An arginine on one loop of the target, ribosomal RNA large subunit methyltransferase E from Francisella tularensis subsp. holarctica, stood out at this site: it met the 86-residue minibinder through charge, packing and hydrogen bonds at once. All structures and binding outcomes here were computed, and none was measured.

Target sequence: MSKGSSTKKWLHEHTSDYYVIQANKLGYRSRASFKILEIQDKYQLFKPNMFVVDLGASPGGWSEQVIKYIGKNGKLIALDLLEMAPIAGVEFIQGDFSSDETYQKLNTLVNNQKIDCVISDMAPNLSGNKTSDQAKSIYLLELALDFANTNLNKNGSFVAKVFQGQGSDEYLKLVRESFNKVIQFKPKSSRAKSREFYVIATEFKG

Starting binder sequence: RRRKSLRITIFEAGGDKYDLHVLEGTVEQINDDVIENVLEYYDGDVIVVKIKASEYTEEFLEKLKKHSKEDNINIALVKYEDEEEQ

Modelled complex:
């Protein structure tokens, strides 16, 4: 970022993406908010008093929406490699989910409480090398599913961003082994060329 | 040879927040394939491309504009100067 004030004004004046404009107008942290709102609108996953874990949370576009649905008596833990401006009612861990240290810190904060929903919008640090970016994304998804398998309540839910490509079909088979219902969902707010879709897995077998 | 691909960074502009991905490198490193591959995975708000001012060409700018239009994503170009001879 070369010049804070100059770059800031340029971004504001040249932003033409409808969802970016709408997110800014509504005060949302990013256009990712619209993706989780679309999911909530269709599948009604988040309810009052739920315990939710948000993996890949920064800048908080998902957490800031989810906290509204689970309410003050819910619990929301957010985790990301990147910093996140605080959200009232959300506990945040800054760390690399793939590191043993961060994974253990998360498990300690969960403290053997069963989780109602695990949501993941994690993506690797994009290098532009498709093969390595895909492999890292699948690895993160496997860690997220392992966390969900260990910590979800029976009938709990798992939502994860998946990139279509090598390993994604095999990953979906693993998800189906753990959940009675598994749906693939592409939000309208996702760009057409993006390989992303969301797996929405419900009714955790326990 | 690729030197760096940067991760999404939170940025505030006039009370607005942007989910950014920063690509920093040479014009040769930030070629069409790299841009297209990043866009197949990145679905945030803005891509910021950082290059040395000495590498700037109108051709490179037009390439970024083409990607921005075709993929419906905002791409910002940031040029920087080295304080030492570069």
């Amino acid at each position: 970022m070369s010049k804070g004030s100059s770059t800031k004004k340029w971004l504001h004046e040249h932003t033409s993406d409808y969802y970016v404009i709408q997110a800014n107008k509504l005060g949302y942290r990013s256009r990712a908010s619209f993706k989780i709102l679309e999911i909530q609108d269709k599948y009604q996953l988040f309810k009052p008093n739920m315990f939710v874990v948000d993996l890949g949370a920064s800048p908080g576009g998902w957490s800031e929406q989810v906290i509204k649905y689970i309410g003050k008596n819910g619990k929301l833990i957010a985790l990301d490699l990147l910093e996140m401006a605080p959200i009232a009612g959300v506990e945040f861990i800054q760390g690399d989910f793939s590191s043993d240290e961060t994974y253990q810190k998360l498990n300690t904060l969960v403290n053997n409480q069963k989780i109602d929903c695990v949501i993941s919008d994690m993506a690797p640090n994009l290098s532009g090398n498709k093969t390595s970016d895909q492999a890292k994304s699948i690895y993160l998804l496997e860690l997220a599913l392992d966390f969900a398998n260990t910590n979800l309540n029976k009938n709990g839910s798992f939502v994860a961003k998946v990139f279509q490509g090598q390993g994604s079909d095999e990953y979906l088979k693993l998800v189906r082994e753990s959940f009675n219902k598994v749906i693939q969902f592409k939000p309208k707010s996702s760009r057409a060329k993006s390989r992303e879709f969301y797996v929405i897995a419900t009714e955790f077998k326990g | 040879r690729r030197r760096k691909s940067l991760r999404i960074t939170i940025f505030e502009a006039g009370g607005d927040k942007y989910d950014l991905h920063v690509l920093e490198g040479t014009v040769e490193q930030i070629n069409d394939d790299v841009i297209e591959n990043v866009l197949e995975y990145y679905d945030g708000d803005v891509i910021v491309v950082k290059i040395k001012a000495s590498e700037y060409t109108e051709e490179f700018l037009e390439k970024l504009k083409k990607h921005s239009k075709e993929d419906n994503i905002n791409i910002a170009l940031v040029k920087y100067e080295d304080e030492e001879e570069q």

That arginine, Arg191, joined the target's Arg31 and Lys35 around binder Asp43. The binder's first helix lay against target Leu126, Lys130 and Arg195, while its strands and loops reached helical Trp10 and Leu11 and the loops bearing Pro59 and Leu82. Below, mutated positions are the binder's, and the partners they touch are the target's.

Trial 1 changed tyrosine 18 to phenylalanine and tyrosine 41 to aspartate. Loop residue Tyr18 had rested on Thr15 and Val20. Tyr41, in the first helix, had packed among Leu126, Lys130, Gln134, Phe163 and Arg195 and hydrogen-bonded to Gln134. The pair was a predicted setback, and the start remained the running best. No reliable pose emerged. Putting a small acid in an aromatic ring's place was a plausible cause, though neither mutation was isolated here.

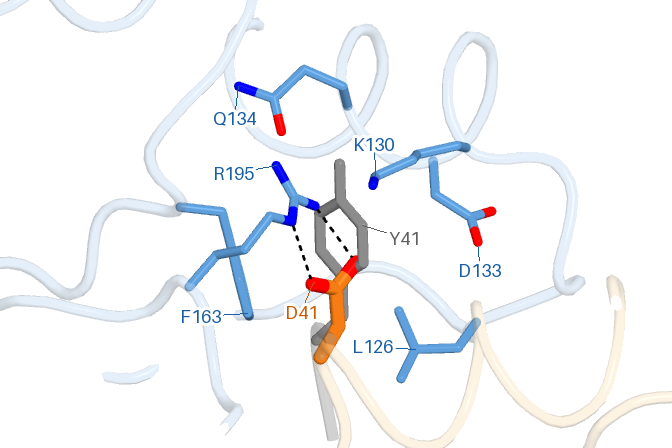
Tyrosine 41 to aspartate, with the old side chain gray, the new one orange, and target residues including Leu126, Gln134 and Phe163 blue. The close-ups each come from a single predicted structure, whose polar contacts are dashed; some don't hold up in repeat predictions, and the text doesn't count them.

Trial 2 changed isoleucine 10 to arginine in the first strand and glutamate 12 to asparagine in the following loop. Ile10 had no steady partner, and Glu12 only grazed Lys8. Relative to the running best, predicted binding improved, and both mutations were carried forward. In a shifted pose, Arg10 formed a salt bridge with Asp80, bonded to the Ser58 backbone and lay on Leu82, while Asn12 hydrogen-bonded to Ser58 and touched Pro59. Adding a long cation and removing an acid probably suited the region around Asp80, but the credit could not be divided.

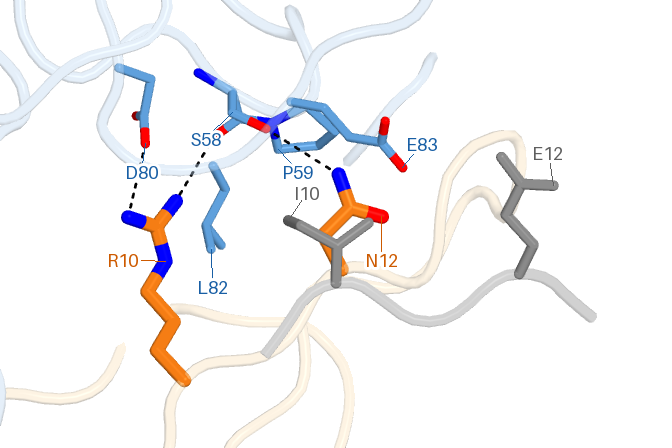
Isoleucine 10 to arginine and glutamate 12 to asparagine near target Ser58, Asp80 and Leu82, with the old binder laid onto the new pose.

Trial 3 changed isoleucine 8 to valine, glutamate 40 to alanine and aspartate 45 to glutamate. Strand residue Ile8 had touched Leu126, helical Glu40 had formed salt bridges with Lys130 and Arg195, and loop residue Asp45 had touched Val20. The set was expected to weaken the complex and was dropped. Val8 still reached Leu126, and Glu45 moved to Lys3 and Gly4. Ala40 kept its backbone hydrogen bonds but had no charge to pair, which may explain part of the loss.

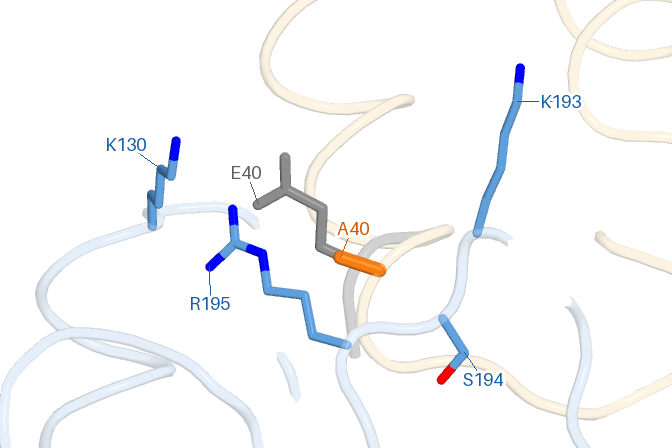
Glutamate 40 to alanine, with target Lys130, Lys193, Ser194 and Arg195.

Trial 4 changed lysine 17 to glycine and aspartate 33 to glutamate. Loop residue Lys17 had brushed Gly27, Tyr28 and Arg29, while helical Asp33 had no regular contact. Benchmarked against the running best, the variant ranked lower for predicted binding and was set aside. Gly17 skimmed Arg29, Ser30 and Pro59, Glu33 found no partner, and binder Val38 left Leu126. Glycine may have loosened the loop in this background.

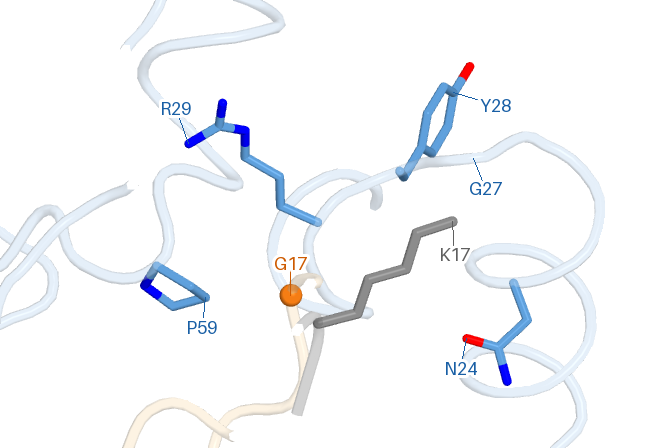
Lysine 17 to glycine, with target Gly27, Tyr28, Arg29 and Pro59.

Trial 5 changed glutamate 40 to threonine, aspartate 43 to glutamine and valine 78 to aspartate. Glu40 had paired with Lys130 and Arg195, Asp43 had paired with Arg31 and Lys35, and Val78, in the fourth strand, had leaned on Trp10. Predicted binding was sharply down, and nothing was kept. The binder could not be placed with confidence. Removing acids from basic partners and putting a charge beside tryptophan could each have contributed.

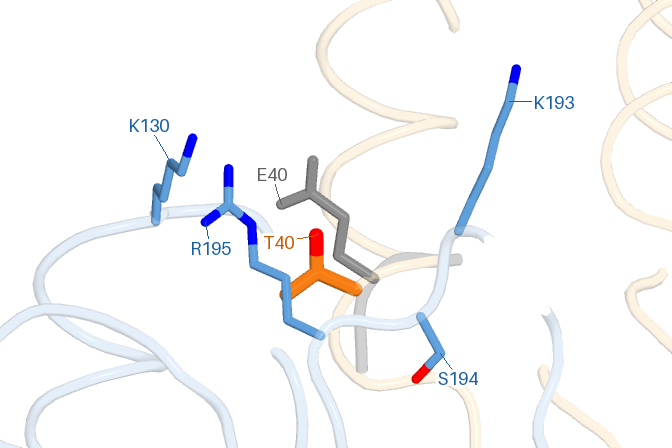
Glutamate 40 to threonine, with target Lys130, Lys193, Ser194 and Arg195.

Trial 6 changed lysine 17 to glycine alone, at the loop position that had lightly touched Gly27, Tyr28 and Arg29. It was a likely setback for modelled binding and was not retained. Gly17 grazed Ser30 and Pro59, and the shifted binder lost hydrogen bonds from its Gly14 to Glu83 and its Gly44 to Arg191. With so little direct contact at stake, the cost was probably indirect.

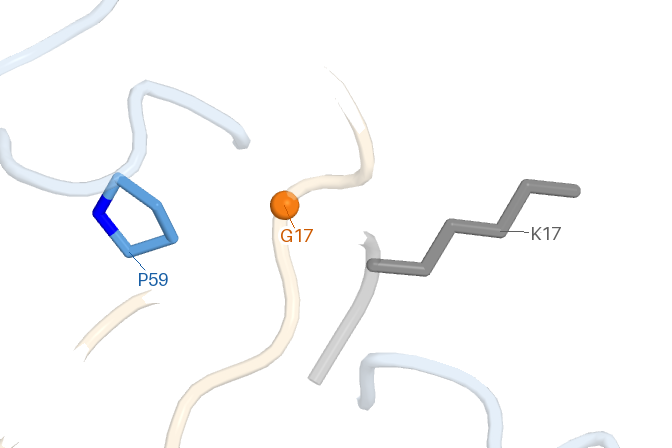
Lysine 17 to glycine near target Pro59, with the old binder laid onto the new pose.

Trial 7 changed phenylalanine 11 to glutamate and tyrosine 42 to phenylalanine. Strand residue Phe11 had no steady contact in the running best, and loop residue Tyr42 just reached Arg191. Computed binding persisted about unchanged, so the running best stood. Glu11 brushed Leu82, and Phe42 packed against Arg191 and bonded to it through the backbone. Binder Asp43 lost its salt bridge to Arg31, so gains and losses may have cancelled.

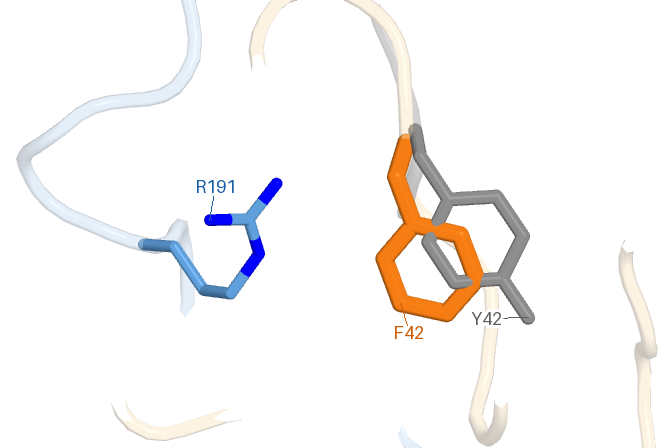
Tyrosine 42 to phenylalanine beside target Arg191.

Trial 8 changed histidine 21 to leucine and tyrosine 42 to phenylalanine. His21, in the second strand, had rested on Leu126, and Tyr42 had grazed Arg191. The pair was expected to leave the complex about as strong and was not adopted. Leu21 made only faint contact with Leu126, a loss perhaps offset by a backbone hydrogen bond from Phe42 to Arg191.

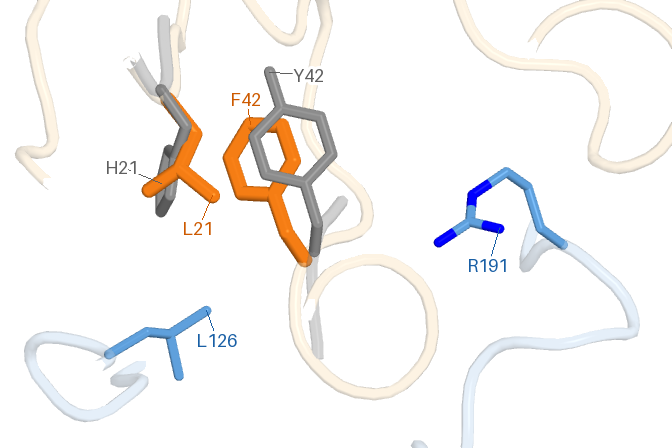
Histidine 21 to leucine and tyrosine 42 to phenylalanine, with target Leu126 and Arg191.

Trial 9 changed aspartate 16 to asparagine, at a loop position without a lasting partner. Against the running best, it ranked slightly lower for predicted binding and was dropped. Asn16 settled on Glu83, Met84 and Ala85, but binder Asn37 traded hydrogen bonds with Gly128 and Asp133 for bonding to Lys130. The new loop contact may have come at the helix's expense.

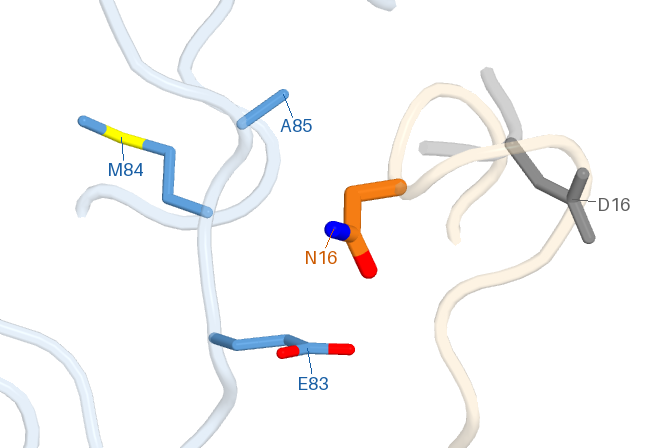
Aspartate 16 to asparagine, with target Glu83, Met84 and Ala85.

Trial 10 changed aspartate 43 to glutamate. The loop aspartate had bridged Arg31 and Lys35, close to the like-charged Glu196. The call on predicted binding was flat, and aspartate stayed. Glu43 kept the bridge to Arg31, lost that to Lys35 and hydrogen-bonded to Arg191 and Ser194, while binder Arg10 left Asp80 for Ala123, Pro124 and Asn125. Keeping the negative charge probably made the extra length tolerable.

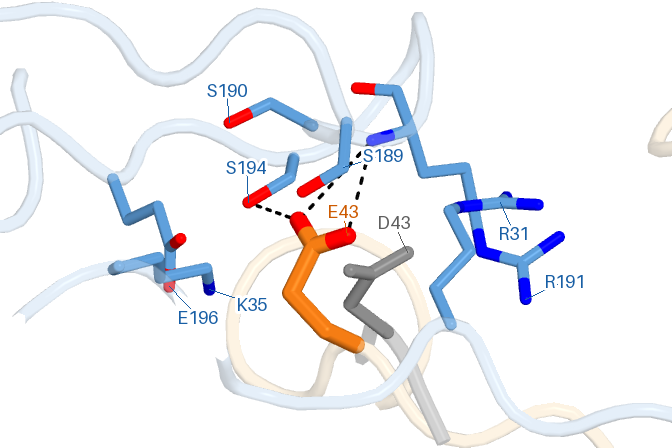
Aspartate 43 to glutamate among target Arg31, Lys35, Arg191 and Glu196, with the old binder laid onto the new pose.

Trial 11 changed tyrosine 41 to asparagine, lysine 65 to tyrosine and isoleucine 73 to aspartate. Tyr41 had sat among Leu126, Asp133, Gln134 and Phe163, Lys65 in the second helix had skimmed Glu13, and loop residue Ile73 had lain on Arg191. The combination was a large predicted setback and was discarded. No dependable pose resulted. Lost packing at positions 41 and 73 was a reasonable suspect.

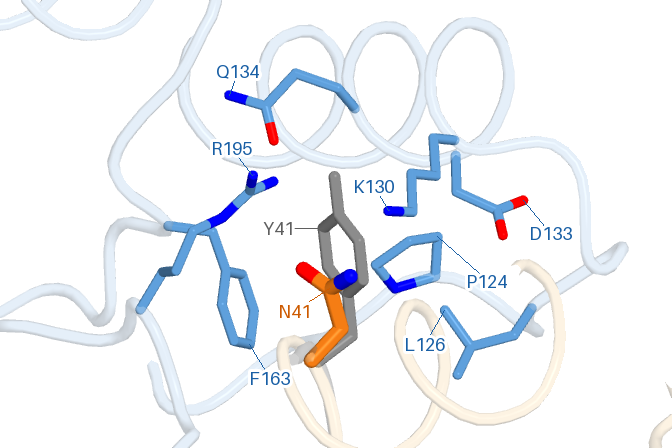
Tyrosine 41 to asparagine, with target Leu126, Asp133, Gln134 and Phe163.

Trial 12 changed aspartate 16 to asparagine, lysine 17 to glycine and histidine 21 to leucine. Asp16 had lacked a steady partner, Lys17 had brushed Gly27 through Arg29, and His21 had rested on Leu126. Modelled binding improved slightly, making this the running best. The new residues only grazed the target, but the pose shifted, and backbone bonding to Arg191 passed from binder Gly44 to binder Leu39 and Tyr42. The first two mutations had each hurt alone, and the contacts did not clearly explain why the combination helped.

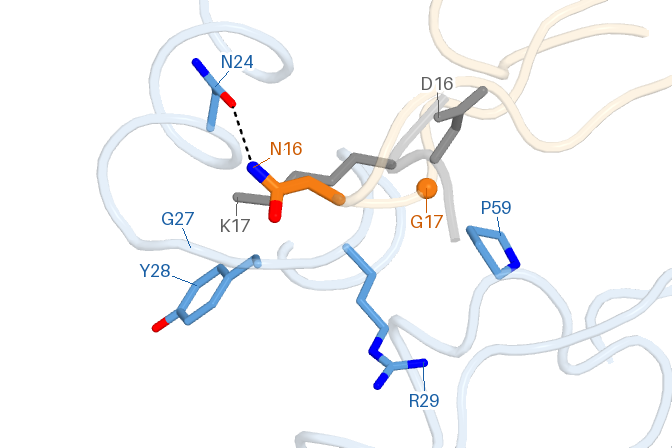
Aspartate 16 to asparagine and lysine 17 to glycine, with target Asn24, Arg29 and Pro59.

Trial 13 changed isoleucine 8 to valine, where the strand had met Leu126 and Ser127. This was expected to weaken the complex slightly, and isoleucine stayed. Val8 held Leu126 but not Ser127, and binder Arg10 lost its salt bridge to Asp80. The extra carbon of isoleucine probably helped seat the strand.

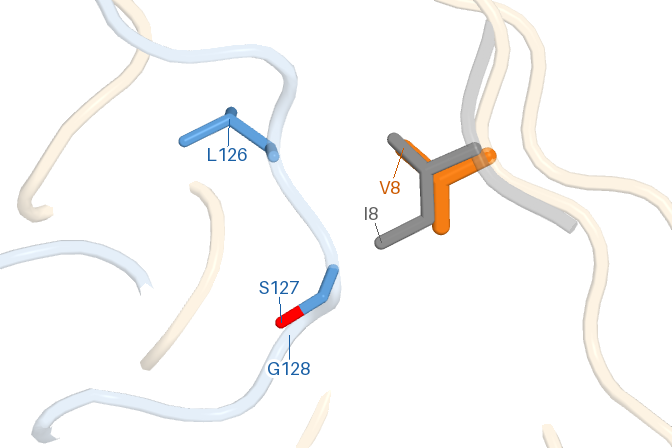
Isoleucine 8 to valine, with target Leu126, Ser127 and Gly128.

Trial 14 changed tyrosine 41 to aspartate alone. The tyrosine had packed against Leu126, Gln134 and Phe163 and hydrogen-bonded to Gln134. Benchmarked against the running best, the variant ranked far lower for predicted binding and was rejected. It gave no trustworthy pose. This isolated position 41: a short, charged side chain presumably could neither fill the space nor suit its leucine and phenylalanine walls.

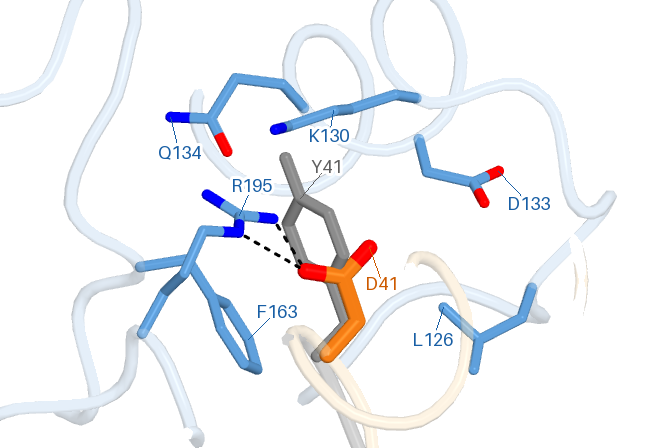
Tyrosine 41 to aspartate, with target Leu126, Gln134 and Phe163.

Trial 15 changed alanine 76 to tyrosine, in the fourth strand where alanine had touched Trp10. Predicted binding was slightly down, so alanine remained. Tyr76 spread over Trp10, Leu11 and His14 and hydrogen-bonded to the nearby target backbone, yet binder Arg10 lost its bridge to Asp80 and binder Leu39 its bond to Arg191. The larger ring may have gained local contact by disturbing contacts elsewhere.

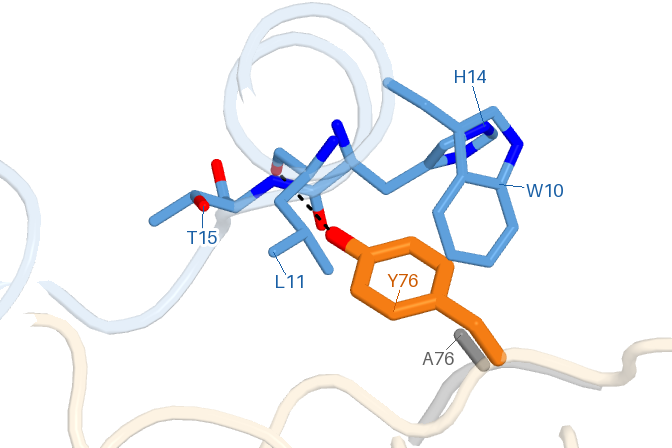
Alanine 76 to tyrosine, with target Trp10, Leu11, His14 and Thr15.

Trial 16 changed tyrosine 42 to phenylalanine, at a position whose backbone had bonded to Arg191. It was likely a slight improvement in computed binding and was carried forward. Phe42 kept the same bond, so the hydroxyl seemed dispensable, but the contacts did not explain the gain.

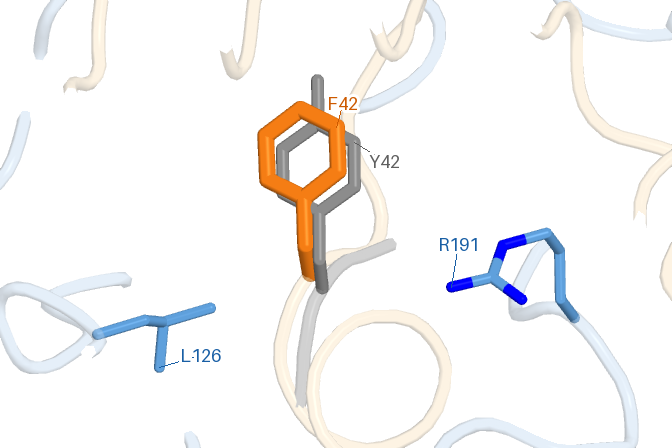
Tyrosine 42 to phenylalanine, with target Leu126 and Arg191.

Trial 17 changed aspartate 33 to glutamate, at a first-helix position with no steady partner. Relative to the running best, predicted binding was about unchanged, and the mutation was left out. The pose shifted, but Glu33 also stayed clear of the target, which probably made either acid acceptable.

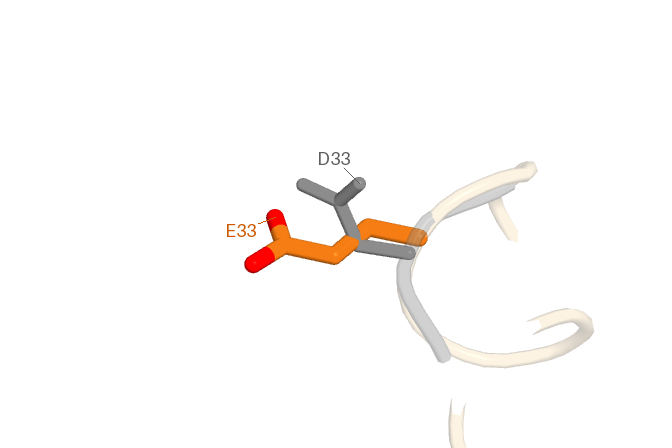
Aspartate 33 to glutamate, with no target residue near enough to draw.

Trial 18 changed phenylalanine 11 to glutamate, where the ring had only brushed Leu82. The mutation was expected to strengthen the complex and entered the running best. Glu11 touched Leu82 just as lightly, but in the shifted pose binder Tyr18 gained Lys8 and Leu11, binder Val46 gained Leu11, and binder Val78 left Trp10. The benefit seemed indirect and dependent on background, since the same mutation alongside Phe42 had been neutral in trial 7.

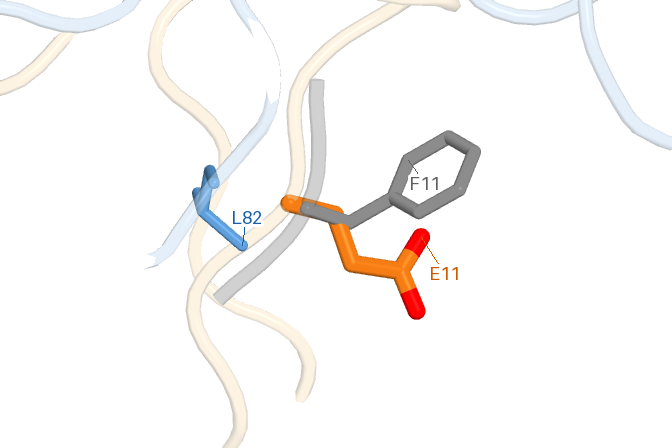
Phenylalanine 11 to glutamate beside target Leu82.

Trial 19 changed asparagine 12 to phenylalanine, tyrosine 41 to serine and isoleucine 73 to tyrosine. Asn12 had hydrogen-bonded to Ser58 and the Glu83 backbone, Tyr41 had nestled among Leu126, Gln134 and Phe163, and Ile73 had lain on Arg191. Against the running best, the variant ranked far lower for predicted binding and was dropped. Phe12 covered Ser58, Pro59 and Leu82 without hydrogen bonds, Ser41 retained only Leu126, and Tyr73 stayed on Arg191. Losing the ring at 41 fitted the earlier results, although the other mutations may have shared the blame.

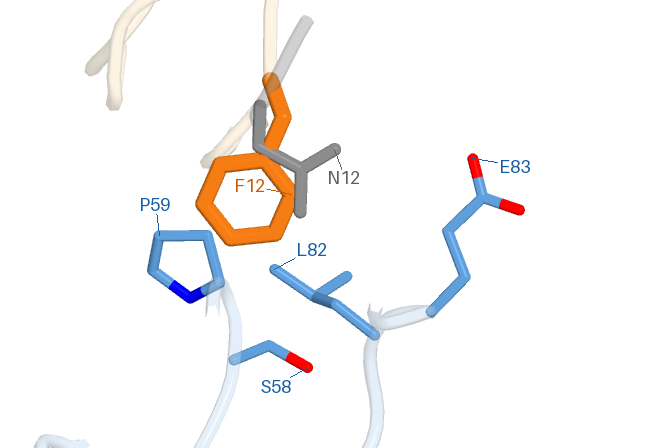
Asparagine 12 to phenylalanine, with target Ser58, Pro59, Leu82 and Glu83.

The best design overall came from trial 18 and differed from the start by Arg10, Glu11, Asn12, Asn16, Gly17, Leu21 and Phe42. It ranked far above the start for predicted binding, with moderate confidence in its modelled interface.

Final binder sequence: RRRKSLRITRENAGGNGYDLLVLEGTVEQINDDVIENVLEYFDGDVIVVKIKASEYTEEFLEKLKKHSKEDNINIALVKYEDEEEQ

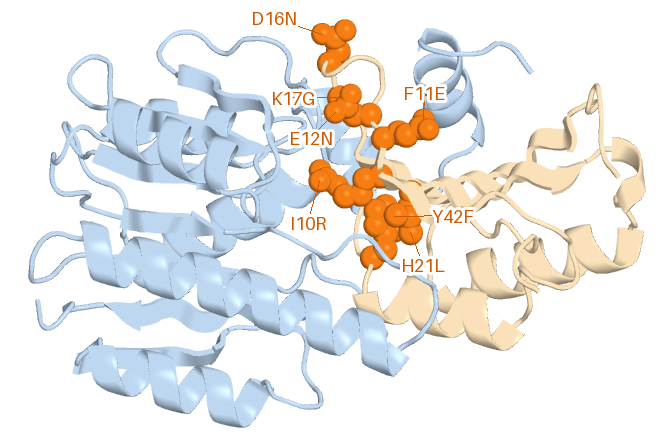
The whole final complex, with the target pale blue, the binder pale orange and side chains that differ from the start as orange spheres.

The predictions most clearly favored keeping tyrosine at binder position 41, packed against target Leu126 and Phe163 and hydrogen-bonded to Gln134. Every variant with a small polar or acidic residue there fared worse. They also favored acids at 40 and 43, facing target Lys130 and Arg195 and target Arg31, Lys35 and Arg191 respectively, although those charges were removed only in combinations. Either acid served at 43. Binder Arg10 and Asn12 were favored as a pair, offering a cation to target Asp80 and hydrogen bonds to Ser58 and Glu83.

Smaller preferences were for isoleucine over valine at 8, alanine over tyrosine at 76 and phenylalanine at 42. That phenylalanine and the glutamate at 11 helped only once positions 16, 17 and 21 had changed together, so such peripheral choices may not transfer to another background. The predictions argued against shrinking position 41, stripping acids from the target's basic patches, or adding bulk against target Trp10 merely because it brought more contact.